Interviewer: What is the target, and where is the site?

Designer: It is HpxZ, an oxalurate catabolism protein from Actinoplanes. The site is mostly helical, with glutamates set among hydrophobic side chains. All structures and binding effects here come from computation, not measurement.

Interviewer: The target sequence is: MEIDRPDVIAEVGAAFEAYERALVANDVEAILGFFAPRALRYGIADQQAGIEEQAEWRLAQGGLPPGRRLKDTDIQAYGVSTAIVTTLFGYPGSDVLGRQSQTWVRLPEGWRIVHAHVSEPSA

The binder is a nanobody, which starts as: EVQLVESGGGLVQAGGSLRLSCAASGSNVTHIMTRWYRQAPGKQRELVASILGSGKIKYVDSVKGRFTISRDNAENTLYLQMNSLKPEDTAVYYCWDLVRGLSVRSYWGQGTQVTVSS

Co-folded model of the target and the binder:
């Protein structure tokens, strides 16, 4: 198993950047397209088992606050079809950094998130 | 690509019933979520009822117990059975479908008028 193969890192990085653009835009259709149908997402105060629950949740809320910034984004690739993307994220006016962890898998239709976890430290 | 065609609207007396249909065309898609919305003149479009691909159903409070959403997967058709209709149910009713094919996309029908006379 090759680890951190540069072309795999580049592919996942491009997919992650497109996902983050969709997320910031609250483009629900584009966001959902980055998830595998059965993907489990644990949010800060919510969870969705599969894209149907995620669709319901995202349509019921207004998206992220403005000014999201990422810090210390890291990609680890294991072979050619599995990767972990982690990042810290923050917003203007707060020193609190949230944490985002995603498992990406290369499916026939492209790279997809199969698991996501988002947390923030207690105040 | 999906096309949605609503039917079954019309004029009905208060207390009456109507059944709306939304026929979906298109192949090689999975339905994530399908909804009925309505829009009264001068008002914002509002959710009426929702059904997930899994079959989980939600209604807004104002229609609970009176309206029933259902889906016939074999006919690829969404239904809204509307009973005990009130003048305040008067609106254009739209179906909306969120599907997964090669990508995730949503589609709107053109709407069907429901008018409830007192």
């Amino acid at each position: 198993m090759e680890i951190d193969r540069p072309d795999v890192i580049a592919e996942v990085g491009a997919a992650f950047e497109a996902y983050e653009r969709a997320l910031v835009a609250n483009d629900v259709e584009a966001i959902l397209g980055f998830f595998a149908p059965r993907a489990l997402r644990y949010g800060i105060a919510d969870q969705q088992a599969g894209i149907e629950e995620q669709a319901e949740w995202r349509l019921a809320q207004g998206g992220l606050p403005p000014g999201r910034r990422l810090k210390d984004t890291d990609i680890q690739a294991y072979g050619v079809s599995t990767a972990i993307v982690t990042t810290l994220f923050g917003y203007p006016g707060s020193d609190v950094l949230g944490r985002q962890s995603q498992t990406w898998v290369r499916l026939p239709e492209g790279w997809r998130i199969v698991h996501a976890h988002v947390s923030e430290p207690s105040a | 690509e999906v096309q949605l065609v609503e039917s079954g609207g019309g004029l009905v007396q208060a207390g009456g019933s109507l059944r709306l249909s939304c026929a979906a065309s298109g192949s090689n898609v999975t339905h994530i979520m399908t909804r009925w919305y309505r829009q009264a003149p001068g008002k914002q479009r509002e959710l009426v009822a929702s059904i997930l691909g899994s079959g989980k159903i939600k209604y807004v409070d104002s229609v609970k117990g009176r309206f029933t959403i259902s889906r016939d997967n074999a006919e690829n058709t969404l239904y809204l059975q509307m009973n005990s209709l009130k003048p305040e149910d008067t609106a254009v009713y739209y179906c909306w479908d969120l599907v997964r094919g090669l990508s995730v996309r949503s589609y709107w029908g053109q709407g069907t008028q429901v008018t409830v006379s007192s």

Numbering each chain sequentially, with no antibody scheme, how do they meet?

Designer: The binder's CDR1 loop lies against target I51, E52, A55, E56 and L59. CDR2 makes polar contacts with target E52 and E56, while CDR3 reaches target L59 and the stretch from E29 to P37. Each mutant is made from and compared with the incumbent, the best binder so far.

Interviewer: What happens with I32L, V104E and S106W together?

Designer: Binder I32 rests against target I51 and E52, V104 against target E29, L32 and G33, and S106 hydrogen-bonds to target E29. The mutant comes out far behind in the prediction, with no reliable placement on the target. A glutamate beside target E29 may be repelled, but the mutations cannot be judged separately here.

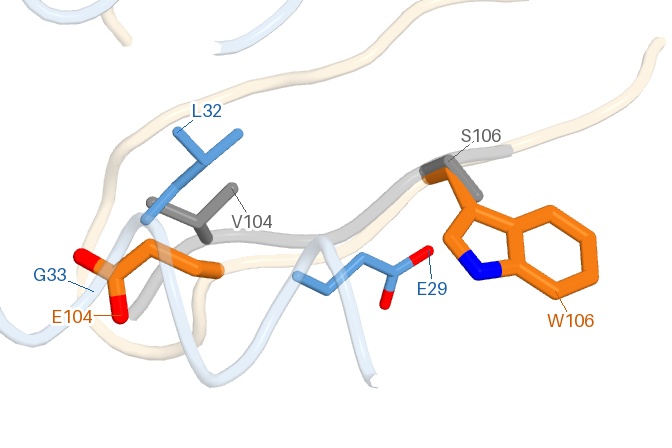
V104E and S106W are laid onto the earlier pose near target E29, L32 and G33, with old side chains gray, new ones orange and target residues blue. Throughout, dashed lines are the polar contacts of just the one model drawn; a bond that most other predictions lack is treated as absent in the text.

Interviewer: And I32L alone?

Designer: This changes only the side chain touching target I51 and E52. It too falls far behind, and its docking is uncertain. Leucine is the same size as isoleucine but branches farther from the backbone, so shape probably matters here.

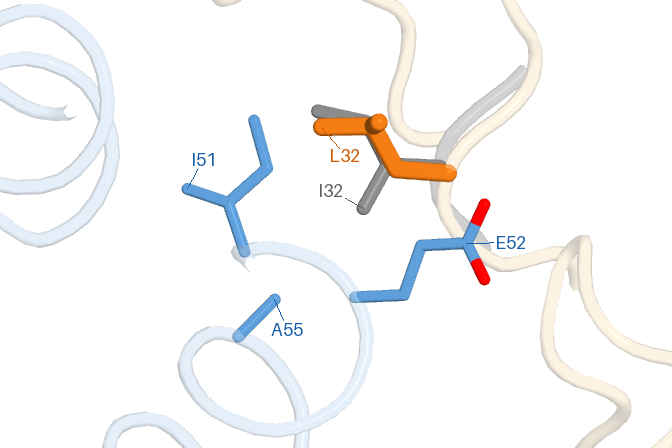
I32L is shown with target I51, E52 and A55.

Interviewer: What about M33F?

Designer: Binder M33 lies across target A55, E56 and L59. The prediction puts the mutant far behind, without a convincing bound arrangement. A rigid ring may not follow the helix surface as flexible methionine can.

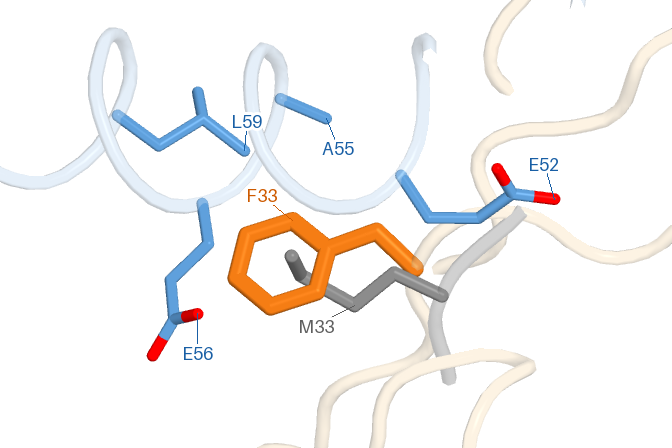
M33F appears beside target E52, A55, E56 and L59.

Interviewer: How do I32Y, R35V and W96L fare?

Designer: Binder I32 contacts target I51 and E52, and W96 leans on target L59, which binder R35 only grazes. The combination comes out far behind, and the complex cannot be modelled with confidence. Crowding at binder position 32 or reduced cover for target L59 could each contribute.

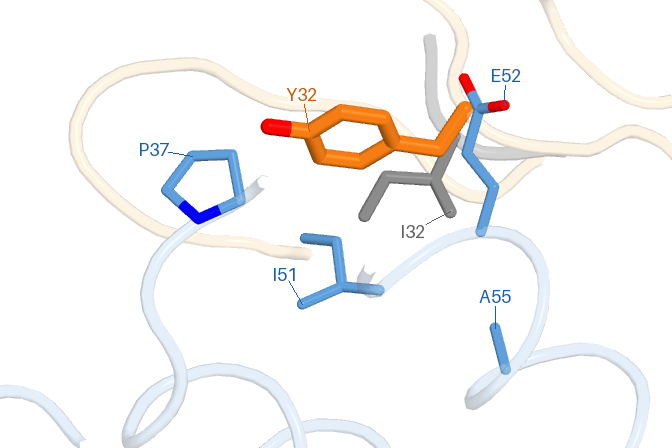
I32Y is drawn with target P37, I51, E52 and A55.

Interviewer: And M33K, G53F and R100Y?

Designer: Binder M33 covers target A55, E56 and L59, and G53 brushes target E52. Binder R100 hydrogen-bonds to the backbone of target F35 and touches target P37, though near the like charge of target R112. This mutant lands far behind, with no dependable pose. Removing that possible repulsion does not rescue the set, and no single mutation can be blamed.

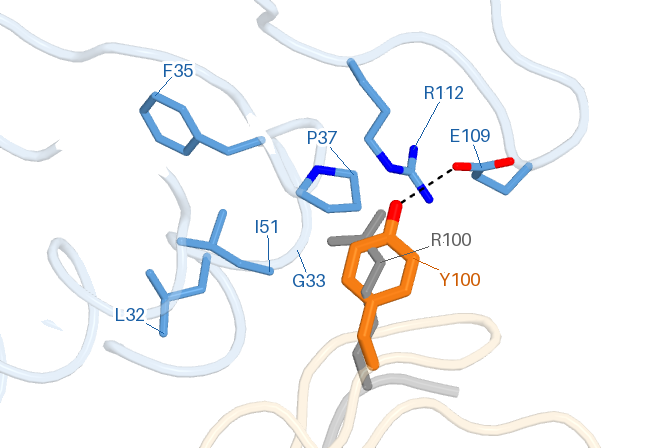
R100Y is shown among target L32, G33, F35, P37, I51, E109 and R112.

Interviewer: What does G53K do by itself?

Designer: The glycine makes only glancing contact with target E52. Lysine comes out far behind in the prediction, and the binder finds no clear position. Although the charge complements the glutamate, the loop may need glycine's small size or backbone freedom.

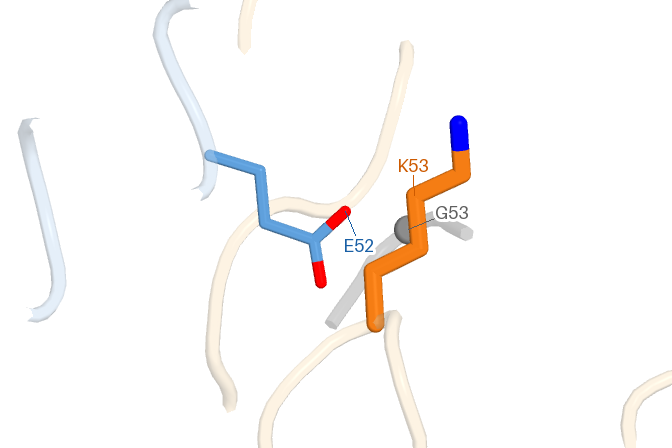
G53K is drawn next to target E52.

Interviewer: What about S54R, K56S and L98G?

Designer: Binder S54 hydrogen-bonds to target E52, K56 forms a salt bridge with target E56, and L98 skims target E29, L32 and A55. Together the mutations put the design far behind, leaving its placement unresolved. Serine cannot keep the salt bridge, which is one plausible cost among several.

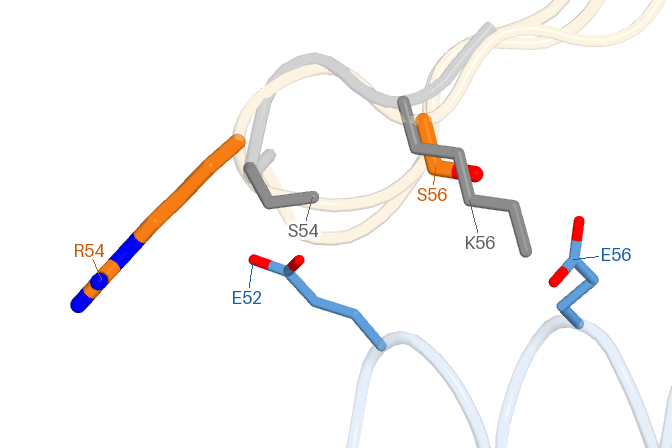
S54R and K56S are laid onto the earlier pose beside target E52 and E56.

Interviewer: And S54H?

Designer: The serine holds target E52 through hydrogen bonds, including a backbone one. Histidine comes out ahead in the prediction, and this mutant becomes the incumbent. It keeps that bonding and also presses against target E52, while binder L52 gains contact with target E56. The likely benefit is added packing with no polar contact sacrificed.

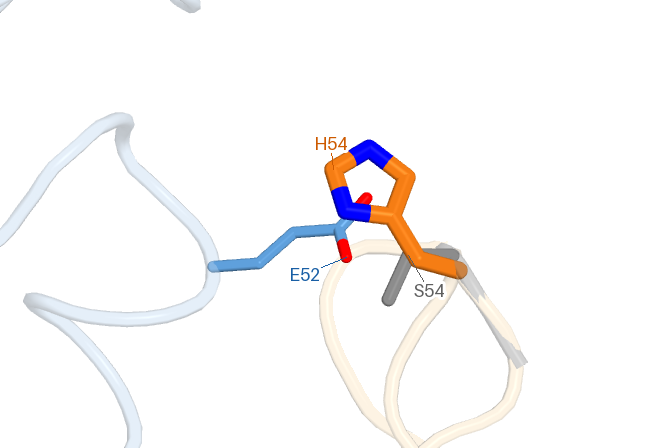
S54H is shown with target E52.

Interviewer: With H54 in place, what does V104L do?

Designer: Binder V104 sits against target E29, L32 and G33. The mutant finishes far behind. Leucine still meets target E29 and L32 but loses G33, while binder L52 picks up target E52. The longer side chain may fit this patch less closely, though the contact changes look small for such a drop.

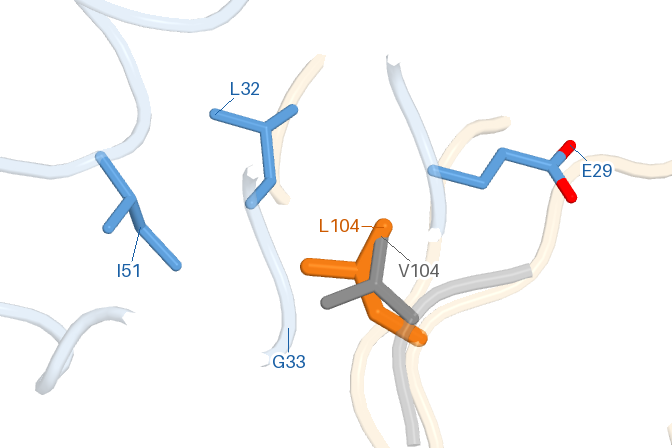
V104L appears with target E29, L32, G33 and I51.

Interviewer: How about L52R, G53N and R100V?

Designer: Binder L52 rests on target E56, and G53 just reaches target E52. Binder R100 bonds to the backbone of target L32 and F35 and touches target P37. The prediction leaves this mutant far behind, with no trustworthy complex. Valine cannot make arginine's side-chain hydrogen bonds, but either CDR2 mutation could also be responsible.

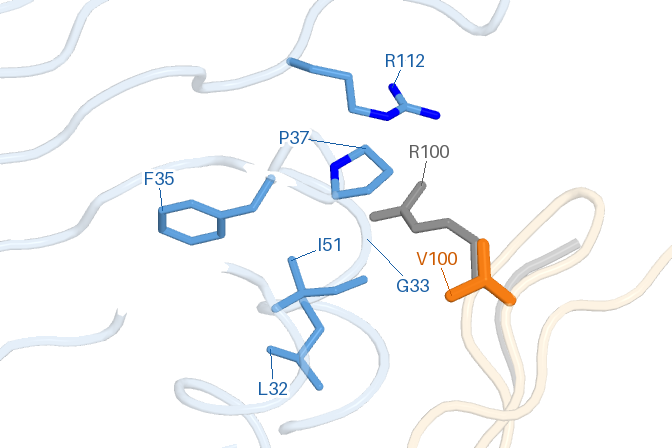
R100V is drawn among target L32, G33, F35, P37, I51 and R112.

Interviewer: And V104T?

Designer: This replaces the valine facing target E29, L32 and G33 with a similarly shaped residue bearing a hydroxyl. It comes out far behind. Threonine makes only faint contact with those residues. Taken with the leucine result, this suggests the position needs both a compact shape and a nonpolar surface.

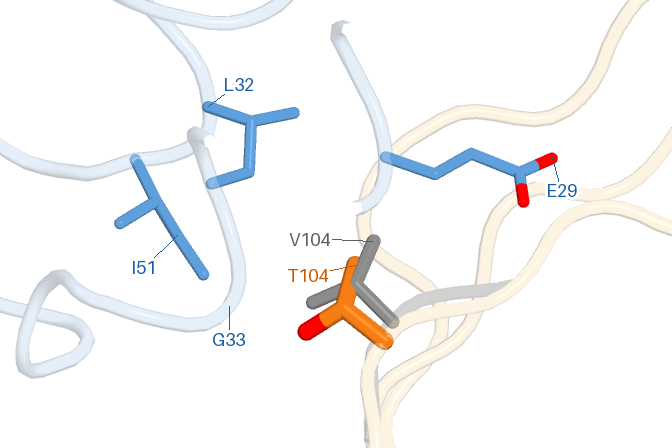
V104T is shown beside target E29, L32, G33 and I51.

Interviewer: What happens with S106R?

Designer: Binder S106 hydrogen-bonds to target E29. Arginine moves the design ahead in the prediction and joins H54 in the incumbent. It lies along target E29 and forms a salt bridge in place of the hydrogen bonds. Binder L52 gains packing with target E52, and binder L98 with target E29, although binder R100 loses its packing against target P37. Pairing a long, positive side chain with the glutamate probably explains the gain.

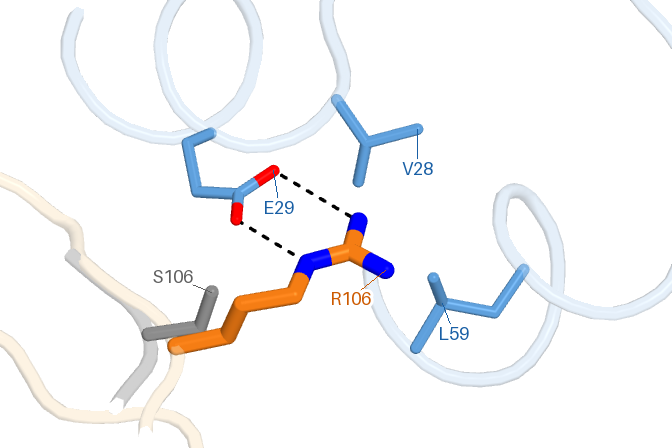
S106R appears with target V28, E29 and L59.

Interviewer: What does I32Y alone do to this incumbent?

Designer: The isoleucine nestles against target I51 and E52. Tyrosine comes out far behind. It touches the same residues, but binder L98 loses its packing with target E29, and binder R100 its hydrogen bond to the backbone of target L32. The ring may shift how the binder sits, and, as with leucine, isoleucine's particular shape seems hard to replace.

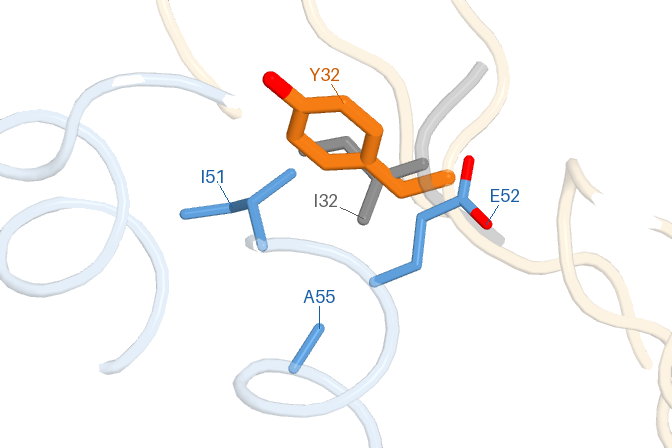
I32Y is shown against target I51, E52 and A55.

Interviewer: And K56Y?

Designer: Binder K56 is salt-bridged to target E56. In the prediction the mutant drops far behind and has no settled binding mode. Tyrosine is neutral, so loss of the charge pair is a likely cause.

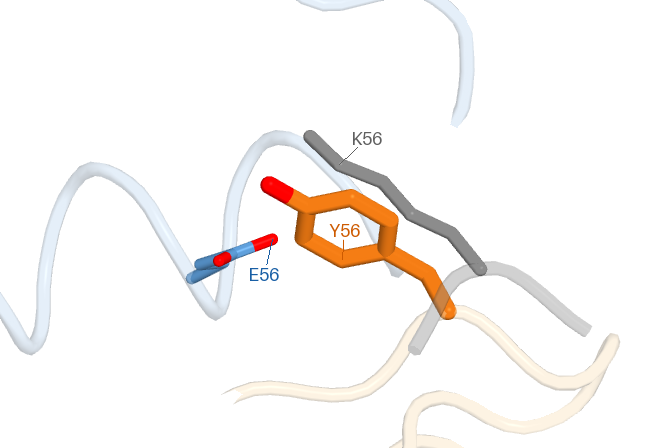
K56Y is drawn with target E56.

Interviewer: What about T34S, K56R and L98M?

Designer: Binder T34 has no consistent target contact, K56 pairs with target E56, and L98 touches target E29. This mutant comes out ahead and becomes the incumbent. Binder R56 bridges to target E53 as well as E56, M98 spans target E29 and L59, and R100 gains contact with target I51. Binder S34 still has no steady partner. Wider charge pairing and extra packing may both help, but no mutation is isolated.

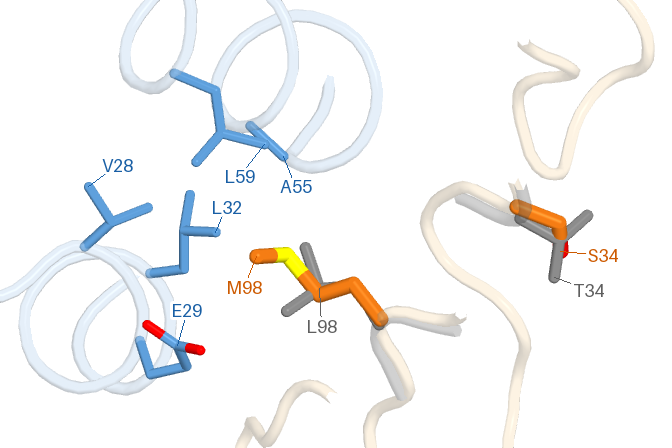
L98M and T34S are shown with target V28, E29, L32, A55 and L59.

Interviewer: Which design is best overall?

Designer: That one, carrying T34S, S54H, K56R, L98M and S106R. It comes out far ahead of the start in the prediction, with a confidently modelled interface. Its sequence is: EVQLVESGGGLVQAGGSLRLSCAASGSNVTHIMSRWYRQAPGKQRELVASILGHGRIKYVDSVKGRFTISRDNAENTLYLQMNSLKPEDTAVYYCWDMVRGLSVRRYWGQGTQVTVSS

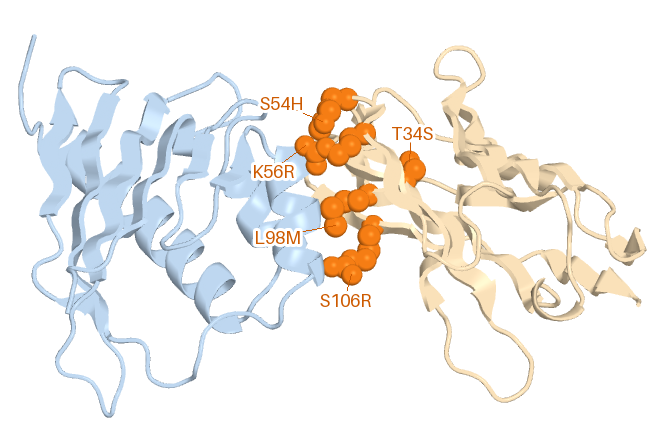
The whole final complex shows the target in pale blue and the binder in pale orange, with side chains that differ from the start as orange spheres.

Interviewer: So what does this target want from a binder?

Designer: The predictions favor positive or hydrogen-bonding partners for its glutamates: binder R106 for target E29, binder H54 for target E52, and binder R56 for target E53 and E56, with binder K58 also pairing with E56. They also favor closely fitted nonpolar side chains: binder I32 on target I51, binder M33, W96 and M98 around target L59, and binder V104 on target E29 and L32. Binder L52 packs along target E52 and E56, and binder R100 holds the backbone of target F35, though neither is changed alone.

On the binder, the predictions argue against leucine or tyrosine at 32, phenylalanine at 33, replacing the glycine at 53, removing the positive charge at 56, and a larger or more polar residue at 104. Positive charge alone is not enough, as G53K suggests. The favored designs keep their existing partners on the target and add packing or charge pairing around them.